User: The target is the ribonuclease VapC from Rhodospirillales: MSARIVDASVAVRWFFPEPGREEALGILRSASFLAAPDLIVPEVCNVAWKKVRLGQARPDQAMDISRRLRGFFADLAPSPTIAPRAVEIALEIGHPVYDCFYVALAEQRSLPLTTADRRLAARLAGTAYKGLVQPLGCQPLG

The starting binder is a nanobody: QVQLQESGGGLVQAGGSLRLSCAASGSTFGIKLMGWYRQAPGKQREFVAISGGSKIGYAGSVKGRFTISRDNAKNTVYLQMNSLEPEDTAVYYCNVFQGASAYWGQGTQVTVSA

Computed backbone of the complex, before any changes:
């Protein structure tokens, strides 16, 4: 599958040495169509800012991320257009709404959501949304 | 409002080729994503291919056999289907996304005989 939704947990691994980085880079190399809610941009930027505050990244790295992240995506869907469905899902499964924007977009586009967030993947596995999620490291390359 | 009209479906023997077309009309400003989905009898609608400008995605089952292309001047998306297999038998739907709004065509039947 060369088209997928990714969340901030995958995108963070493109820039930082987190466990699963090689799998996340594999998605970037093999997928030719990436999508996400546009809220992925402030999410990843906030992670970069936190890493600078902790001495784990340079300020110029955070600035580079802020400029380059958009270019990886064919579709940065406007979060306001996703929000009503994201809230419905969040209320249904009892999960924080930020993650449910990604689930809602995956549903709307009929594309798999890849996540490195084990808690999100585990939460979805017990719901009607389990077929939308592919945990990082569980999909074939290419 | 966006209206979509598919054409090019039909009956073909395994190994054959078909070319689907889908013309968008109406309020087409701001359409960026155009794609193809399919639904076989008794199955859920599944993704086939999508084009968003220079970026193109395919389902794994069709990659290397199917090619999506666009004529932006005509607001038309195409699906060239080569090396067709009986498992490709489905109603093929054209779709566009204008923001979060999805517009769907009526579908065109593709039947691949063994």
């Amino acid at each position: 599958m060369s088209a997928r939704i990714v969340d901030a947990s995958v995108a963070v691994r493109w820039f930082f040495p987190e466990p699963g980085r090689e799998e996340a880079l594999g998605i970037l190399r093999s997928a030719s169509f990436l999508a996400a809610p546009d809220l992925i941009v402030p999410e990843v930027c906030n992670v970069a800012w936190k890493k600078v505050r902790l001495g784990q990244a340079r300020p110029d790295q955070a600035m580079d991320i802020s400029r380059r992240l958009r270019g990886f995506f064919a579709d940065l869907a406007p979060s306001p257009t996703i929000a009503p469905r994201a809230v419905e899902i969040a209320l249904e499964i009892g999960h924080p709404v930020y993650d449910c924007f990604y689930v809602a977009l995956a549903e709307q586009r009929s594309l798999p959501l890849t996540t490195a967030d084990r808690r999100l993947a585990a939460r979805l596995a017990g719901t009607a949304y389990k077929g939308l999620v592919q945990p990082l490291g569980c999909q074939p390359l290419g | 409002q966006v209206q979509l009209q598919e054409s090019g479906g039909g009956l073909v023997q395994a190994g054959g080729s078909l070319r689907l077309s889908c013309a968008a009309s109406g309020s087409t400003f701001g359409i960026k994503l155009m794609g193809w989905y399919r639904q076989a009898p008794g199955k859920q609608r599944e993704f086939v291919a999508i084009s968003g400008g220079s970026k193109i995605g395919y389902a794994g089952s069709v990659k290397g056999r199917f090619t999506i292309s666009r004529d932006n001047a005509k607001n038309t998306v195409y699906l060239q289907m080569n090396s067709l297999e009986p498992e490709d038998t489905a109603v093929y739907y054209c779709n566009v996304f204008q923001g979060a709004s999805a517009y769907w065509g009526q579908g065109t039947q593709v039947t691949v005989s063994a």

Where do they meet?

Model: The binder's CDR2 runs along target Ser2, Ser32, Phe33 and Ala74, and CDR1 meets target Phe33, Ala74 and Asp75. CDR3 reaches the target's helical Thr81 and Arg109, while framework residues Tyr37 and Phe47 lie against the loop after Arg109. Numbering is sequential along each chain, without an antibody scheme. All structures and binding effects here are computed, and none has been tested experimentally.

User: Binder Leu33, in CDR1, rests on the target's strand residues Phe33 and Asp75. Does binding get worse or better with L33I?

Model: Most likely neither. Isoleucine touches the same two residues, so one hydrophobic isomer seems to substitute for the other. The starting design remains the parent, the best so far and the base for further mutations.

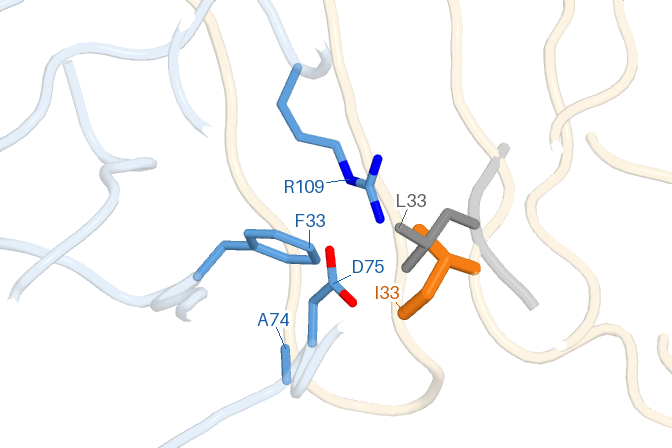
L33I beside target Phe33, Asp75 and Arg109, with the old side chain gray, the new one orange and target residues blue. The close-ups each come from a single predicted structure, whose polar contacts are dashed; the discussion ignores those that don't recur across predictions.

User: In CDR2, the backbones of Ile56 and Tyr58 hydrogen-bond to target Ser32 and Ser2, respectively. Does I56R/Y58R weaken or strengthen the association?

Model: It is predicted to weaken it greatly, and no reliable pose emerges. Two nearby positive charges may unsettle this segment, though neither mutation can be blamed alone.

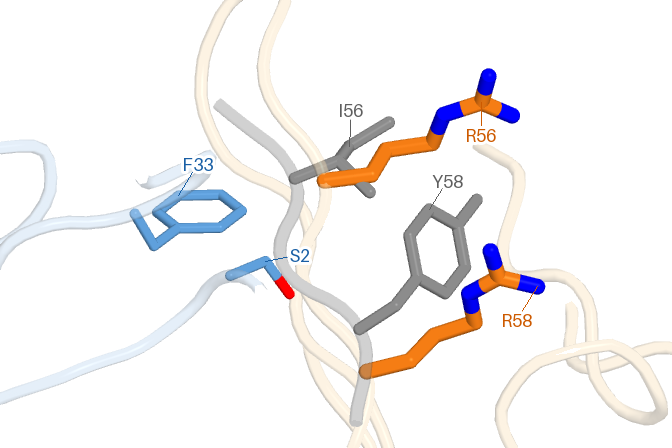
I56R/Y58R near target Ser2 and Phe33.

User: Between them, Gly57 grazes target Ser2, Ala3, Ser32 and Phe33. True or false: G57F makes a weaker binder.

Model: True, much weaker in the prediction, with no dependable placement. There is probably no room for a ring where the chains approach so closely.

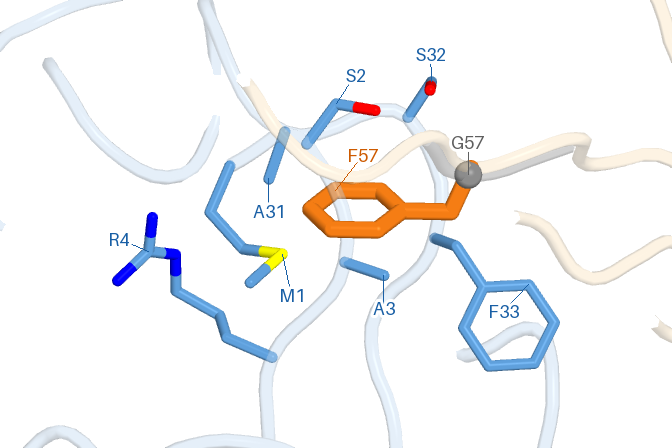
G57F laid onto the parent's pose, among target Ser2, Ala3, Ser32 and Phe33.

User: What does G57Y, at that same lightly touching glycine, do to affinity?

Model: It sharply lowers predicted affinity and leaves the pose uncertain. Adding a hydroxyl presumably does nothing to relieve the ring's bulk.

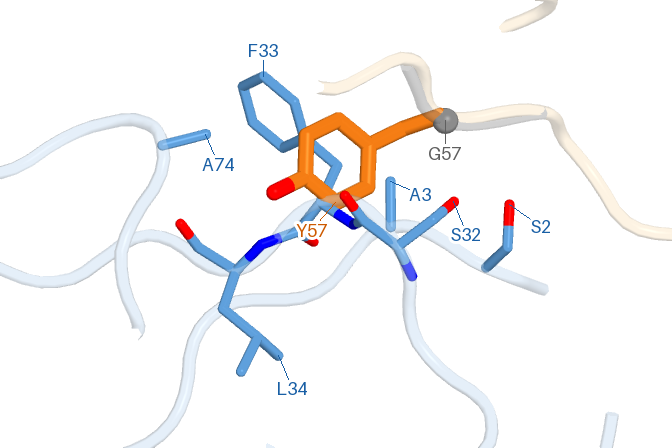
G57Y laid onto the parent's pose, with target Ser2, Ser32, Phe33 and Leu34.

User: Suppose that glycine becomes aliphatic instead, with G57I. Is that an upgrade?

Model: No, a large predicted downgrade, again without a trustworthy pose. That suggests the trouble is size, whether aromatic or not, or the loss of glycine's backbone freedom.

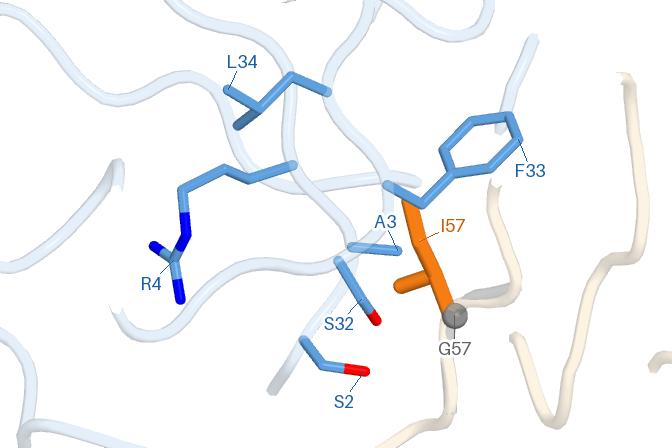
G57I laid onto the parent's pose, near target Ser2, Ala3, Ser32 and Phe33.

User: Binder Tyr58 pairs its backbone with target Ser2, and Ala100 in CDR3 leans on target Thr81. True or false: relative to the parent, Y58L/A100D favors binding.

Model: False; it is expected to disfavor binding, and the new contacts are unclear. Losing the ring or putting a charge against Thr81 could each be costly.

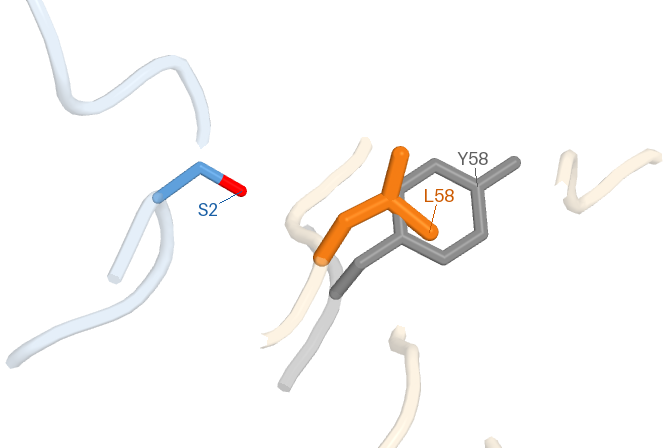
The Y58L mutation beside target Ser2.

User: Gly52 in CDR2 just brushes target Phe33. Is binding worse or better with G52D?

Model: Much worse, most likely. The binder finds no convincing placement, perhaps because a carboxylate loses water beside the hydrophobic ring without gaining a partner.

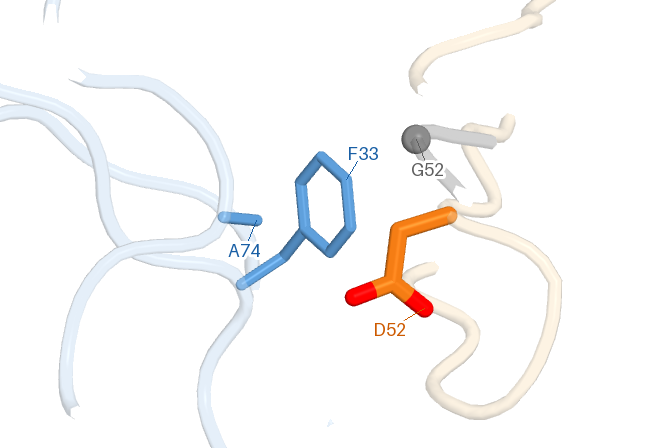
G52D near target Phe33 and Ala74.

User: Lys32 in CDR1 hydrogen-bonds to the backbone of target Ala74, and binder Ile56 bonds through its backbone to target Ser32. Does K32R/I56T weaken or strengthen the association?

Model: It strengthens the modeled association, and this design becomes the parent. Arg32 forms a salt bridge with target Asp75, despite lying near the positive target Arg109, while Thr56 keeps the backbone bond. The bridge is a plausible cause, but the two mutations are not separated.

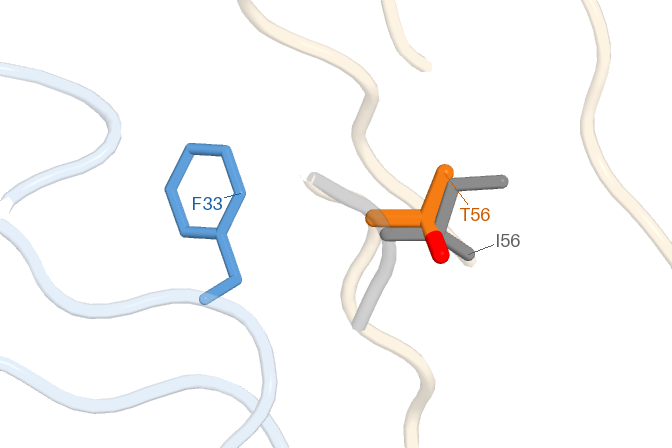
The I56T mutation beside target Phe33.

User: Ser54 in CDR2 has no lasting target contact, and Phe97 in CDR3 lies against target Arg109. True or false: S54G/F97E makes a weaker binder.

Model: False, it is predicted to bind far more strongly, and both mutations carry forward. Glu97 makes a salt bridge with Arg109, while Gly54 still has no steady partner. Charge pairing probably suits this arginine better than a ring does, although glycine could also help the loop settle.

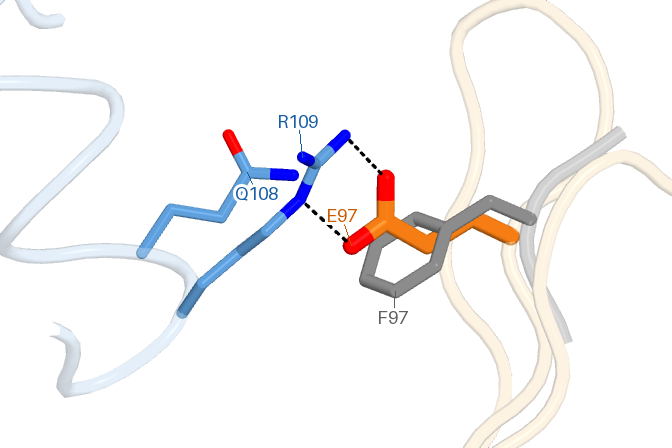
The F97E mutation with target Gln108 and Arg109.

User: In this parent, Gly52 skims target Phe33 and Ala74. What does G52Y do to affinity?

Model: It lowers expected affinity steeply, with no well-defined pose. Since both aspartate and tyrosine fare badly, this position may need glycine's small size or flexibility.

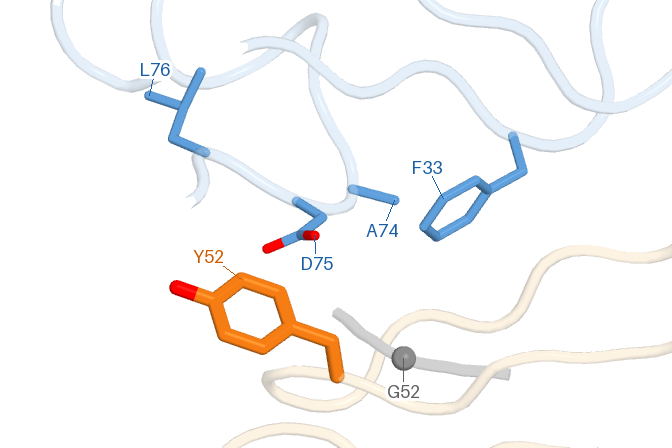
G52Y near target Phe33, Ala74 and Asp75.

User: Binder Thr56 has its backbone bond to target Ser32, and binder Ala100 touches target Thr81. Would swapping in T56Y/A100S be an upgrade?

Model: No, more of a wash by prediction, so the parent stays. Both contacts survive, probably because the bond at 56 uses the main chain and serine is nearly as small as alanine.

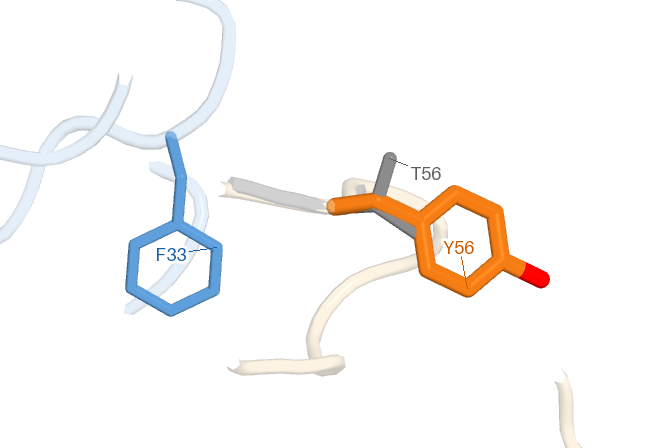
The T56Y mutation beside target Phe33.

User: Binder Leu33 still sits on target Phe33 and Asp75. True or false: relative to the current parent, L33I favors binding.

Model: True, according to the prediction, and Ile33 joins the parent. It touches the same residues, so the contacts don't explain the gain. The same mutation is neutral in the starting design, which suggests its value depends on the changes around it.

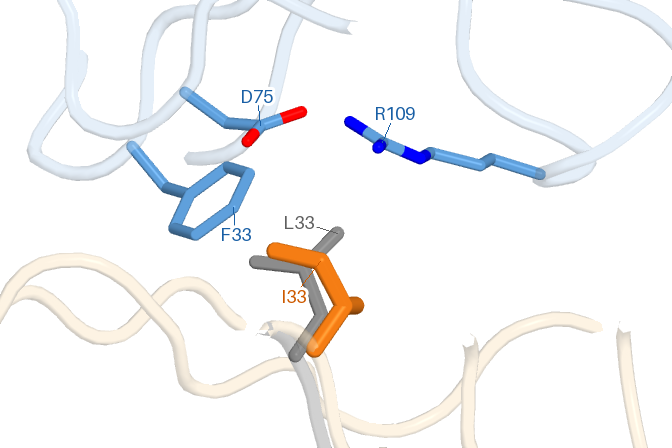
L33I with target Phe33, Asp75 and Arg109.

User: Binder Ile33 now covers target Phe33 and Asp75, while binder Gly52 hardly reaches target Phe33 and Ala74. Does binding get worse or better with I33V/G52R?

Model: Far worse, most likely. Arg52 lies against all three target residues, bonding to the Ala74 backbone and forming a salt bridge with Asp75. However, Val33 only grazes Asp75, and binder Arg32 loses a contact it has in the parent with target Pro78. The new interactions apparently cannot repay the disturbed CDR1 packing, though either mutation could be responsible.

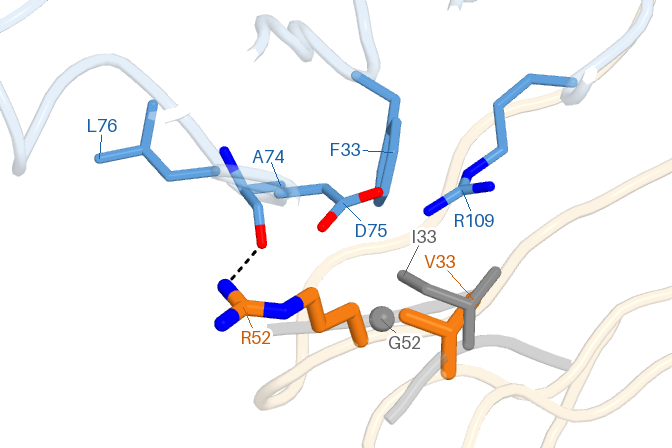
I33V/G52R among target Phe33, Ala74, Asp75 and Arg109.

User: Binder Arg32 bridges to target Asp75 and rests on Pro78, close to Arg109. Does R32H weaken or strengthen the association?

Model: It weakens the computed association. His32 hydrogen-bonds to Asp75, but the salt bridge and Pro78 contact disappear. Arginine's reach and charge seem to outweigh any repulsion from Arg109.

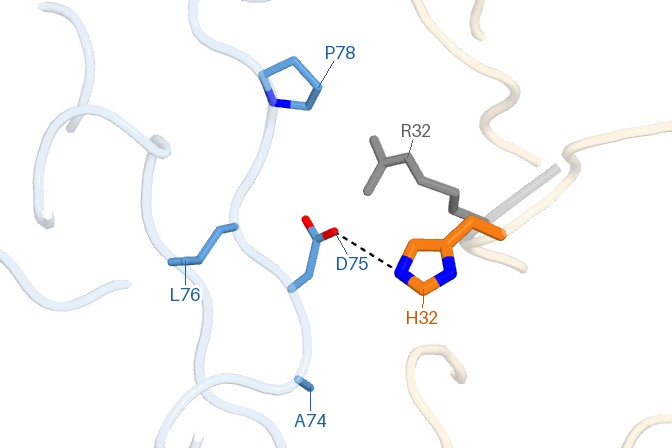
R32H near target Ala74, Asp75 and Pro78.

User: Ile50 in CDR2 presses against target Phe33. True or false: I50H makes a weaker binder.

Model: True, it is expected to be much weaker, and its placement is unresolved. A polar imidazole is probably a poor replacement for a hydrocarbon against this ring.

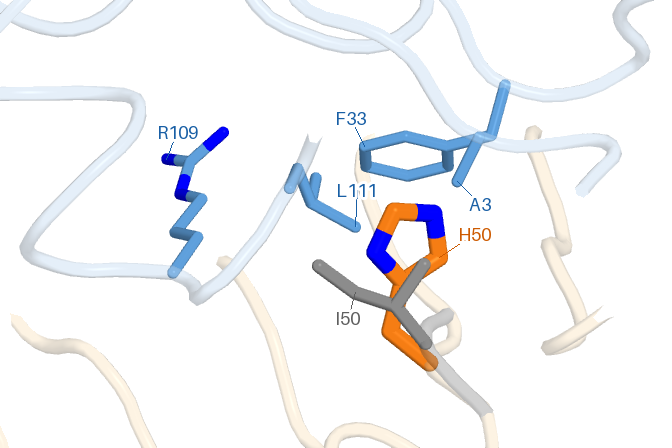
I50H laid onto the parent's pose, with target Ala3, Phe33, Arg109 and Leu111.

User: Binder Ile33 contacts target Phe33 and Asp75, and Gly99 in CDR3 lightly touches target Thr81. What does I33R/G99K do to affinity?

Model: It greatly lowers predicted affinity, leaving no reliable pose. Lost hydrophobic packing and extra positive charge near target Arg109 are possible reasons, but the mutations' shares are unknown.

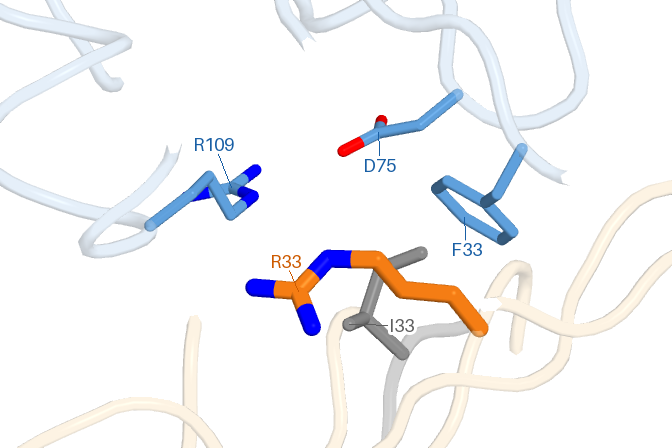
The I33R mutation beside target Phe33, Asp75 and Arg109.

User: Gly53 in CDR2 makes only glancing contact with target Ala74. Would G53F be an upgrade?

Model: No, a predicted downgrade. Phe53 settles against target Ala74 and Asp75, and binder Lys55 gains contact with target Phe33, but binder Arg32 leaves target Pro78. The ring may crowd the area that Arg32 uses.

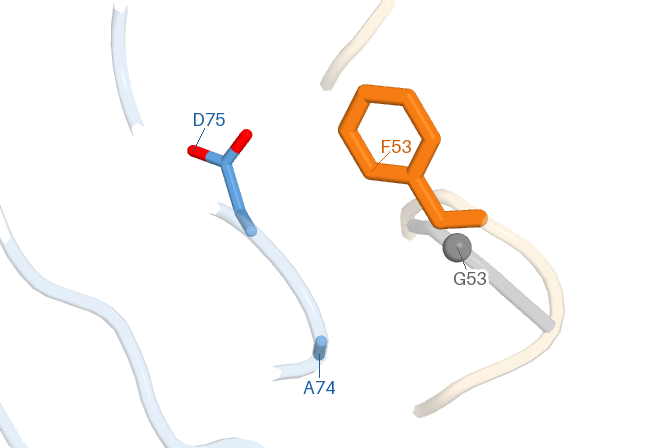
G53F beside target Ala74 and Asp75.

User: Binder Ile33 rests on target Phe33 and Asp75, and binder Gly57 skims target Ser2, Ala3, Ser32 and Phe33. True or false: relative to the parent, I33S/G57A favors binding.

Model: False; it is predicted to disfavor binding strongly. Ser33 hydrogen-bonds to target Arg109, Ala57 presses on the glycine's four neighbors, and binder Arg32 and Glu97 add packing against their salt-bridge partners. Yet binder Thr56 loses its bond to target Ser32, Tyr58 its backbone pairing with target Ser2, and Phe47 its contact with target Met1. Even a methyl at 57 may wedge the chains apart, though losing isoleucine could matter too.

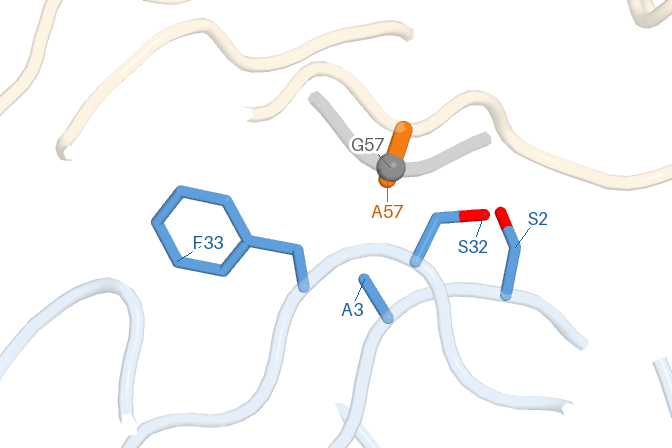
The G57A mutation among target Ser2, Ala3, Ser32 and Phe33.

User: Which design is best overall?

Model: The one carrying K32R/L33I/S54G/I56T/F97E, which has a confidently modeled interface and is predicted to bind far better than the start: QVQLQESGGGLVQAGGSLRLSCAASGSTFGIRIMGWYRQAPGKQREFVAISGGGKTGYAGSVKGRFTISRDNAKNTVYLQMNSLEPEDTAVYYCNVEQGASAYWGQGTQVTVSA

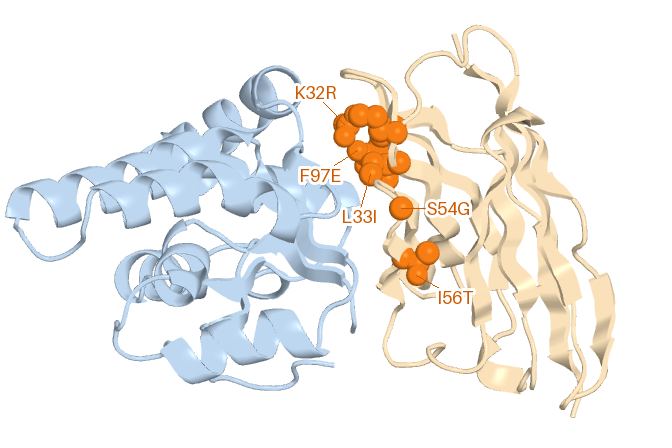
The final complex, with the target pale blue, the binder pale orange and side chains that differ from the start as orange spheres.

User: What does this target want from a binder?

Model: The predictions favor hydrophobic contact with target Phe33, supplied by binder Ile33 and Ile50, together with two charge pairs. One joins a long, positive Arg32 to target Asp75. The other joins an acidic Glu97 to target Arg109, with an added hydrogen bond to target Gln108, although that mutation's benefit is seen only alongside S54G.

Binder positions 56 and 58 supply backbone bonds to target Ser32 and Ser2. Isoleucine, threonine and tyrosine all keep the bond at 56, while a small residue at 100 keeps contact with target Thr81. In the framework, Tyr37 bonds to the backbone of target Arg109, and Phe47 covers target Met1, Ala3, Ser110 and Leu111, but alternatives to these two are unexplored.

The predictions also favor keeping glycine at binder positions 52, 53 and 57, where light contact need not mean spare room. They argue against polar residues at 50 and probably 33, against paired arginines at 56 and 58, and against gaining contacts at the expense of CDR1 packing or CDR2 backbone bonds.